Q: The target is S-adenosylmethionine decarboxylase proenzyme from Pseudomonadota.

Target sequence: MSNTNTLILNPKIPAFTAAGHHLLIDLWTKQNLDNIDYIEKTLRKCVTACHATLLHIHVHHFSPHMGVSGVAVLAESHISVHTWPEQGYAAFDVFMCGNTQPQNAVKILKQAFTPTHCKIQEIQRSATIKN

Starting binder sequence: GGSAEDEQIEFADFIEQLITLIFNYAEQMDDDTFEKQKEKVAKEAIKELIKEYPKLGFSDEDFKSLAKMFADTMVAYRKVMKERRRARKAAANN

Folding the sequences together gives this model.
Amino acid sequence: MSNTNTLILNPKIPAFTAAGHHLLIDLWTKQNLDNIDYIEKTLRKCVTACHATLLHIHVHHFSPHMGVSGVAVLAESHISVHTWPEQGYAAFDVFMCGNTQPQNAVKILKQAFTPTHCKIQEIQRSATIKN
Amino acid sequence: GGSAEDEQIEFADFIEQLITLIFNYAEQMDDDTFEKQKEKVAKEAIKELIKEYPKLGFSDEDFKSLAKMFADTMVAYRKVMKERRRARKAAANN
């Protein structure tokens, strides 16, 4: 039986809209990409350095064959991570609006992981639903 | 297929949709509805969202973890946004 009896508010079309800076940060490193606690602590440092407000942080092995996946949910949007320890690769998304400093996350991540190579792309985002 | 880049793109899209849903549900419910329904809303929202991302391969354990995260994040959002509204109102009255 499908869940036709739902307490539905508007799950398909969000009322929330956001615009901000989106940093796509690719890191290549041999350090700590399978360490949930280290990644969580690093994300918390990023949030503080960016002057963002942390609502919740969730870092976990979501799949048996994947490394660590996680998100720091912020009042200003989010920081997310997905790692491939066997490839020595991690992808971070830093998306923030308002009076934040998302570039400061780059400094924290470089210090925490000492990557052999780092690729950073900055994209200005507009609201996904609202015009 | 199955490359690290493809998986990251899918995961990033899932995260953006997840956060959008959390904020919308947290903003739209009144206090009484929220207190009574937050866990049920979280479970139903995650159930529907996961259906749109079958390639991510979320397990039953992942579902439970995400539903708890959803509910806890709504609580945190409502607290912070109420504090911010009070601060804005106080500043406007000065």

A: All structures here are predicted, and every verdict on binding is computed from them rather than measured.

Q: The first variant makes I19V and M69F. Binder I19, in helix 1, rests against target V73 and H78, and M69, in helix 3, against target H56 and H58. Is it predicted to be the better binder?

A: Yes, predicted better, and it becomes the working design. V19 keeps the same partners, while F69 adds target I57, V71 and V73. The broad ring probably covers this partly hydrophobic surface more fully, though the edits are not tested separately.

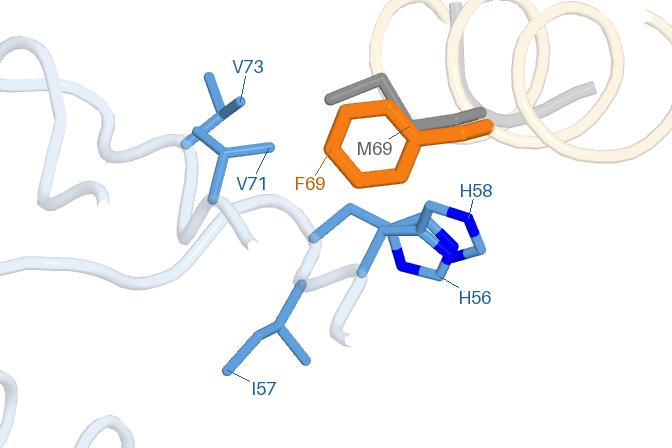
M69F beside target H56, I57, H58, V71 and V73, with the old side chain gray, the new one orange and target residues blue. Dashes in these pictures mark polar contacts in a single prediction; the discussion ignores those that don't recur across predictions.

Q: Binder N24 grazes target L9, N10 and I13, and binder M81 meets target A75. Does the N24E, M81H variant lose affinity?

A: Yes, predicted affinity is lost. Neither new residue holds a contact, and binder Y25 lets go of target I8. Polar histidine may be a poor substitute for methionine against A75.

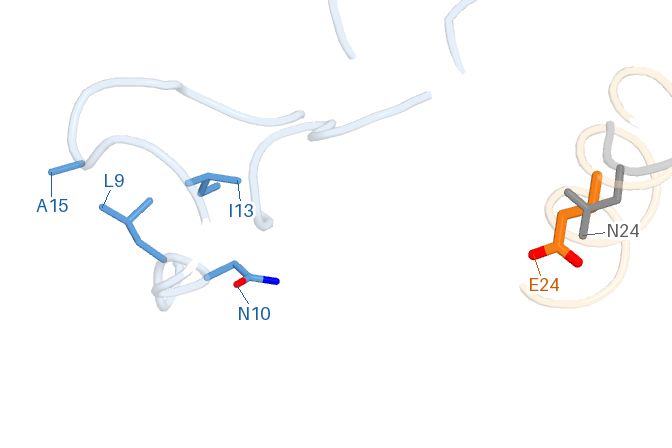
N24E with target L9, N10, I13 and A15.

Q: Binder Y25 lies along target L7, I8 and L9, hydrogen bonding to their backbone, and F69 covers the patch around target I57 and V71. Rate Y25R with F69D.

A: Very harmful, most likely. The prediction cannot place the binder reliably, so there are no new contacts to read. Trading aromatic rings for charges plausibly removes hydrophobic burial, but either edit could be responsible.

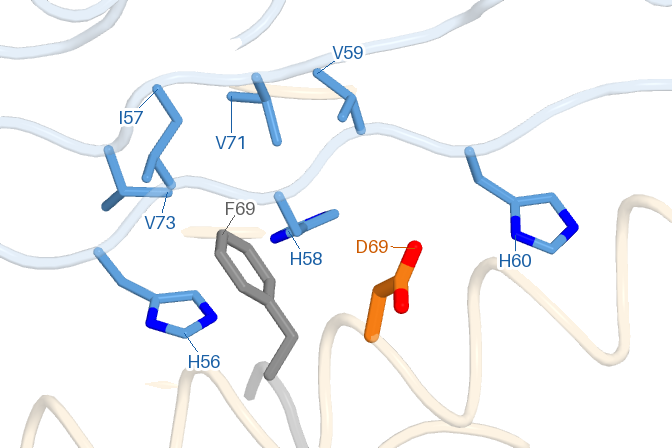
F69D with target H56, I57, H58, V71 and V73.

Q: Binder A4 sits against target W84 and Y89, and V19 against target V73 and H78. Can you tell me whether A4D with V19Q improves or worsens binding?

A: It worsens predicted binding greatly. D4 hydrogen bonds to target Q87, and Q19 to target H78 and the S77 backbone, but binder E7 loses target W84. The new bonds probably do not repay the cost of stripping water from polar groups at these formerly nonpolar positions.

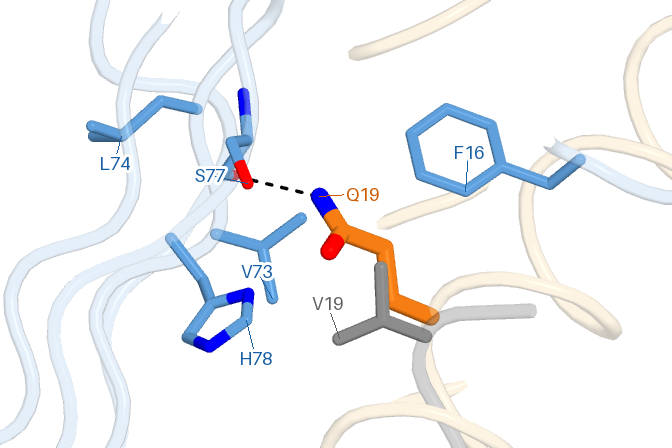
V19Q with target V73, S77 and H78.

Q: Binder E7 hydrogen bonds to target H65 and W84 and leans on the tryptophan, while binder A76 touches target L55. Is E7D with A76L predicted to bind better?

A: No, predicted worse. D7 only brushes W84, apparently too short to keep glutamate's contacts. L76 adds target H56, but binder D72 loses that histidine, which may signal crowding.

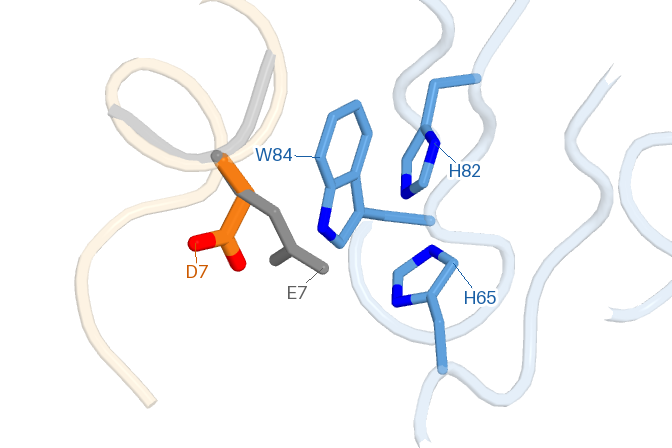
E7D with target H65, H82 and W84.

Q: Binder F11 lies against target S69 and H82, while K40, in helix 2, has no lasting contact. Does F11V with K40M lose affinity?

A: Yes, the predicted loss is large. V11 keeps only H82, and M40 stays off the target. The binder shifts, losing contacts with target W84 and L55. Valine probably leaves a gap where the ring braced helix 1.

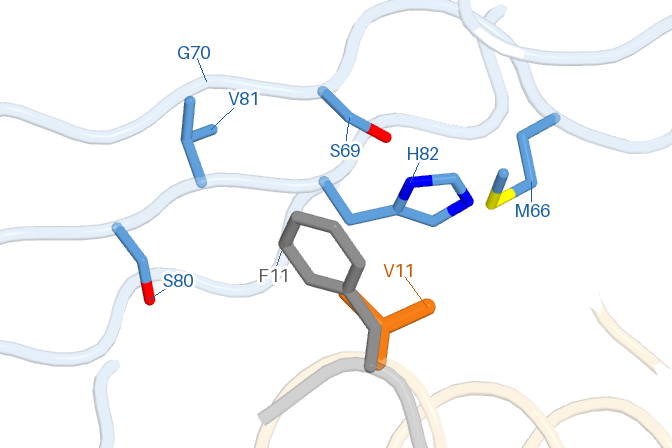
F11V with target S69, S80 and H82.

Q: Rate K40E with L56I. Binder K40 is clear of the target, and L56, in a binder loop, skims target S63 and P64.

A: Harmful, most likely. E40 touches nothing on the target, and I56 just reaches target F62. Binder F11 gains F62, while binder D62 loses its hydrogen bond to the S63 backbone. These small changes offer no clear explanation.

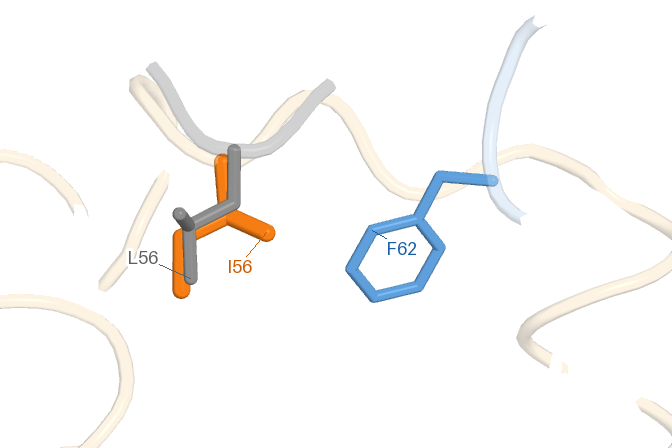
L56I with target F62.

Q: Do F11D and F23M improve or worsen binding? Binder F11 meets target S69 and H82, and binder F23 meets target L55 and V73.

A: They worsen it greatly in the model. D11 hydrogen bonds to S69 and H82, M23 retains only L55, and the binder moves out of position. Hydrogen bonds seem unable to replace the ring at position 11, although the loss at 23 may contribute.

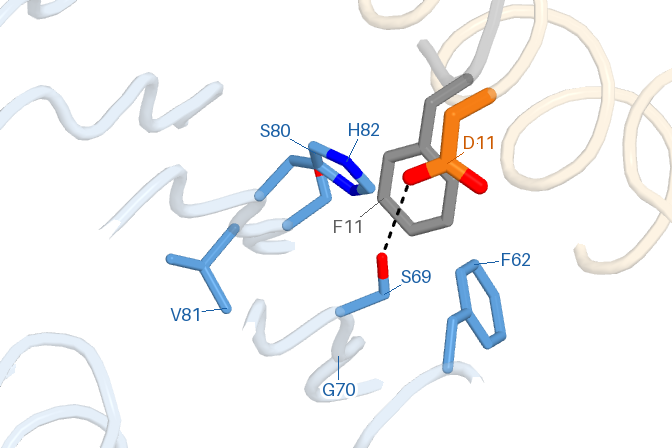
F11D with target F62, S69 and H82.

Q: Binder E7 bonds to target H65 and W84, and binder T20 lightly touches target P11 and I13. Is E7Q with T20S predicted to be better?

A: No, predicted worse. Q7 keeps the W84 hydrogen bond but neither the close packing nor the H65 bond. S20 grazes target P14, and binder Y25 loses target I8. The weaker hold at position 7 may matter, but the cause is unresolved.

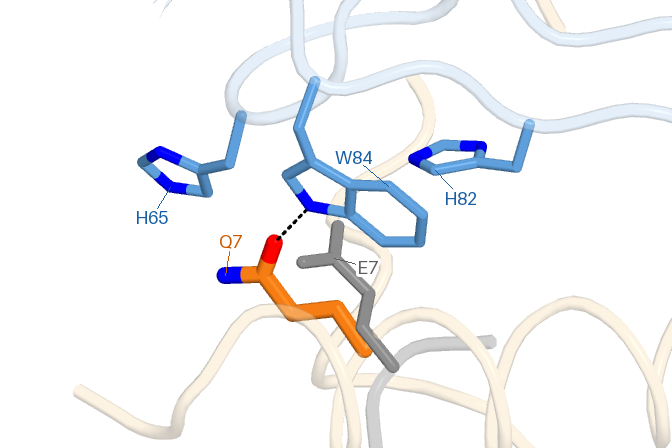
E7Q with target H65, H82 and W84.

Q: Does E7I with I15V lose affinity? Binder E7 engages target H65 and W84, and binder I15 nestles against target V71, H78 and S80.

A: No, predicted affinity is preserved, though without a gain the working design stays. I7 lies against W84, V15 keeps isoleucine's partners, and binder Q8 gains a hydrogen bond to target Y89. Nonpolar contact with the tryptophan may compensate for glutamate's bonds, so charge at position 7 appears dispensable.

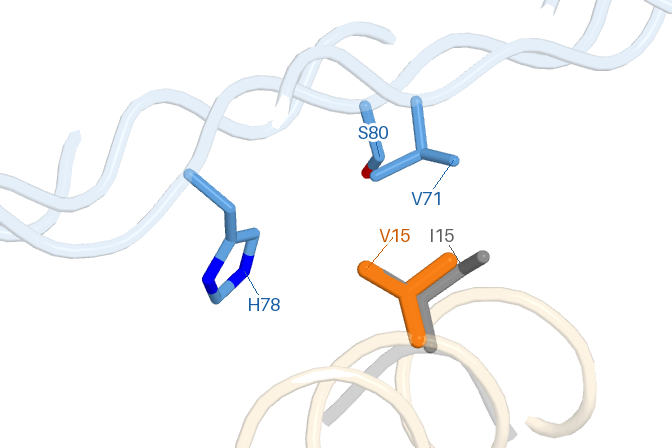
I15V with target V71, H78 and S80.

Q: Binder L21 touches target P11. Binder R84, in helix 3, hydrogen bonds to target T53 and forms a salt bridge with target E76. Rate L21M with R84Q.

A: Very harmful, most likely. Neither replacement stays in contact with the target. Glutamine lacks arginine's reach and charge, so the lost salt bridge is a plausible cause, perhaps compounded by losing P11.

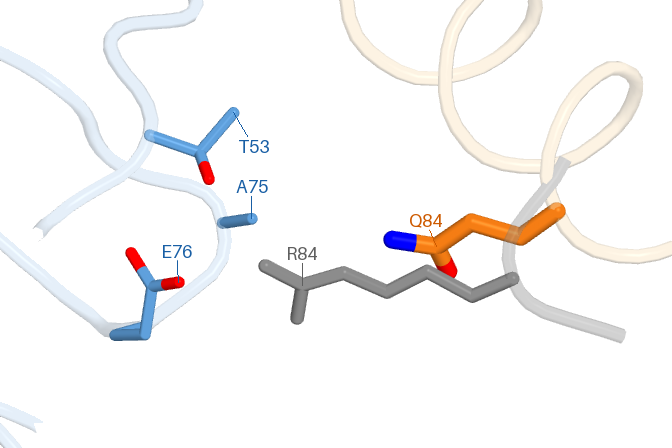
R84Q with target T53, A75 and E76.

Q: Binder A4 adjoins target W84 and Y89, and binder N24 skims target L9, N10 and I13. Does A4M with N24Y improve or worsen binding?

A: It improves predicted binding, and both edits enter the working design. M4 rests against target W84 and Q87, where a longer nonpolar side chain may bury more surface. Y24 makes no lasting contact, so its role is unclear. Binder Y25 loses target L7 and I8, suggesting those contacts are not essential.

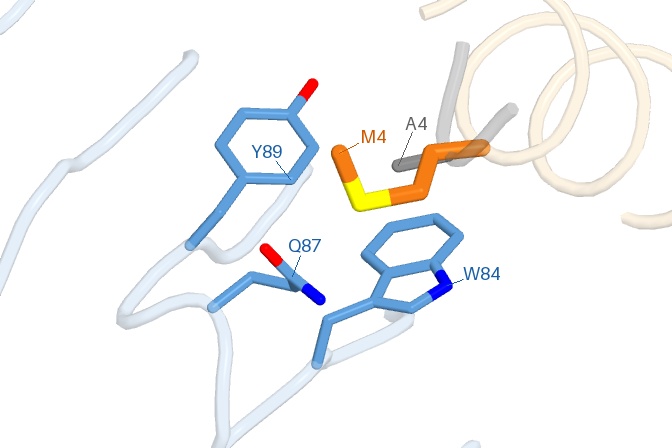
A4M with target W84, Q87 and Y89.

Q: Is I15V with R84T predicted to be the better binder? Binder I15 sits against target V71, H78 and S80, and binder R84 links to target T53 and E76.

A: No, predicted worse. V15 again keeps its partners, but T84 holds neither of arginine's. Since I15V was tolerated alongside E7I, losing the arginine is the likelier cause.

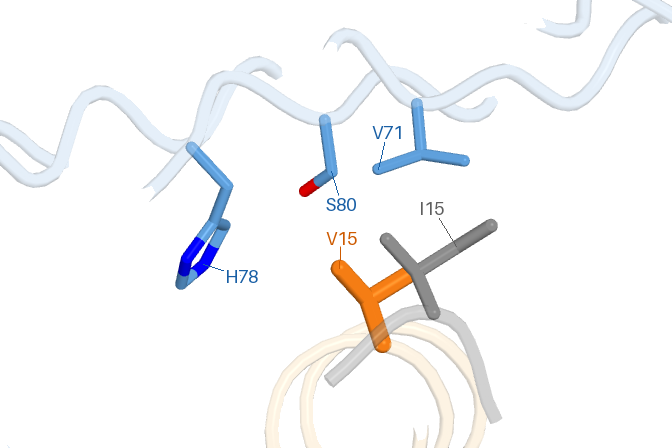
I15V with target V71, H78 and S80.

Q: Binder L56 brushes target S63 and P64, and binder L66, in helix 3, contacts target F62. Does L56A with L66F lose affinity?

A: Yes, predicted affinity falls. A56 is out of contact, and F66 meets target H58 instead of F62. The binder repositions, gaining some contacts while E7 loses its bonds to target H65 and H82. The ring may be too bulky, or the loop may need its leucine.

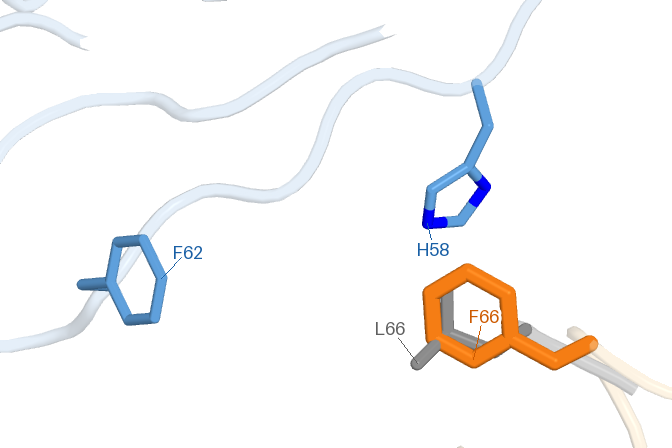
L66F with target H58 and F62.

Q: Rate F11V with L49M. Binder F11 covers target S69 and H82, and L49, in helix 2, makes no persistent target contact.

A: Very harmful, most likely. V11 touches target F62, M66 and H82, while M49 remains off the interface. Binder E7 loses its hold on target H82 and its packing against W84. F11V has now fared badly with different companions, which points to the missing ring.

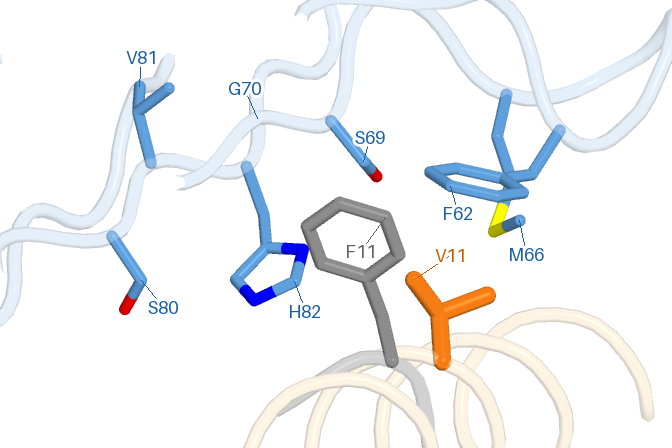
F11V with target F62, M66, S69 and H82.

Q: Does F11R with F69V improve or worsen binding? Binder F11 meets target S69 and H82, and binder F69 spans target H56, I57, H58, V71 and V73.

A: It worsens predicted binding sharply. R11 hydrogen bonds to the target M66 backbone and lies against H82 and W84, while V69 keeps only H56 and H58. The binder shifts, probably because neither side chain fills the space of a flat ring.

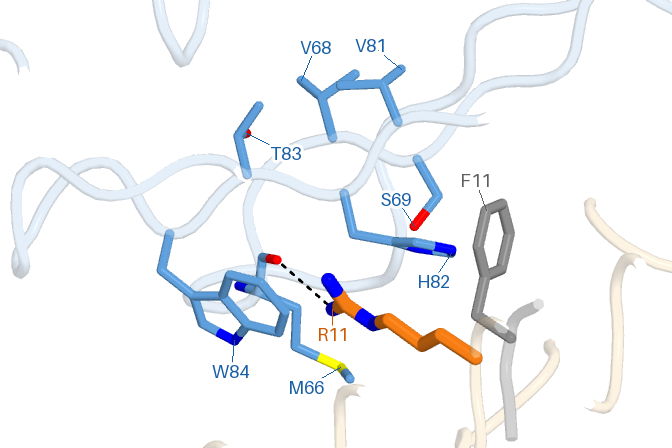
F11R with target M66, S69, H82 and W84.

Q: Binder A12, in helix 1, just reaches target D93, and K82, in helix 3, has no stable contact. Is A12R with K82R predicted to bind better?

A: Yes, predicted better, and both edits are kept. R12 extends along target L24 and forms a salt bridge with D93, while R82 stays clear of the target. Pairing a long, positive side chain with that aspartate is the likely gain, though it is not isolated.

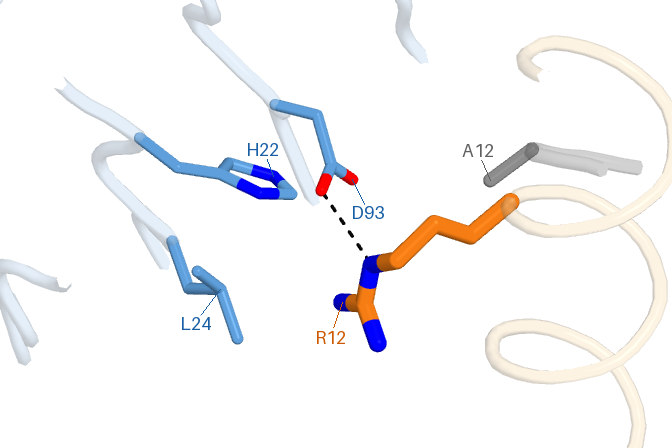
A12R with target H22, L24 and D93.

Q: Binder F69 covers target H56, I57, H58, V71 and V73, and binder T73 touches target H56 and V73. Does F69M with T73I lose affinity?

A: Yes, predicted affinity is lost. M69 falls back to H56 and H58. I73 adds target L55, but binder D72 loses H56. This mirrors the first variant and supports the inference that the ring's wider coverage matters.

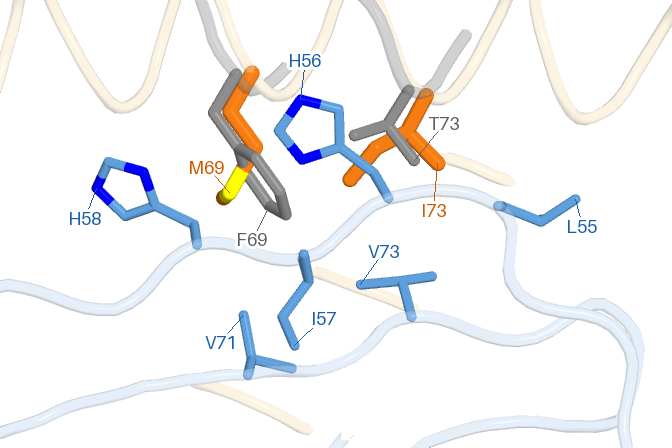
F69M and T73I with target L55, H56, I57, H58, V71 and V73.

Q: Which design comes out best overall?

A: The one carrying A4M, A12R, I19V, N24Y, M69F and K82R. It is predicted to bind far better than the start, with a confidently modelled interface.

Final sequence: GGSMEDEQIEFRDFIEQLVTLIFYYAEQMDDDTFEKQKEKVAKEAIKELIKEYPKLGFSDEDFKSLAKFFADTMVAYRKVMRERRRARKAAANN

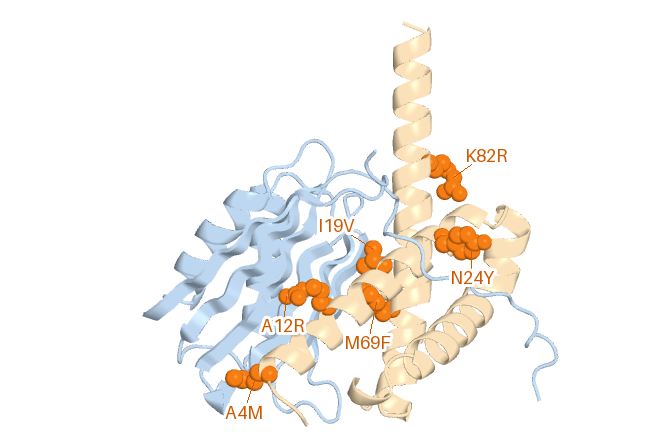
The whole final complex, with the target pale blue, the binder pale orange and side chains that differ from the start as orange spheres.

Q: What does this target want from a binder?

A: The predictions favor helices 1 and 3 lying across the target's strands, with aromatic rings at binder position 11, against target S69 and H82, and position 69, over target H56 to H58, V71 and V73. Around these they favor nonpolar side chains: methionine at 4 by target W84, isoleucine or valine at 15 and 19 by target H78, phenylalanine at 23 by target L55, and leucine at 66 by target F62.

They also favor arginines at binder positions 12 and 84, paired with target D93 and E76. Binder position 7 seems to need close contact with target W84, from either glutamate or isoleucine.

They disfavor shrinking or charging the rings, putting polar groups at binder positions 4 and 19 even when hydrogen bonds result, and shortening binder R84. Because edits came in pairs, the repeated patterns at binder positions 11, 69 and 84 are the best supported.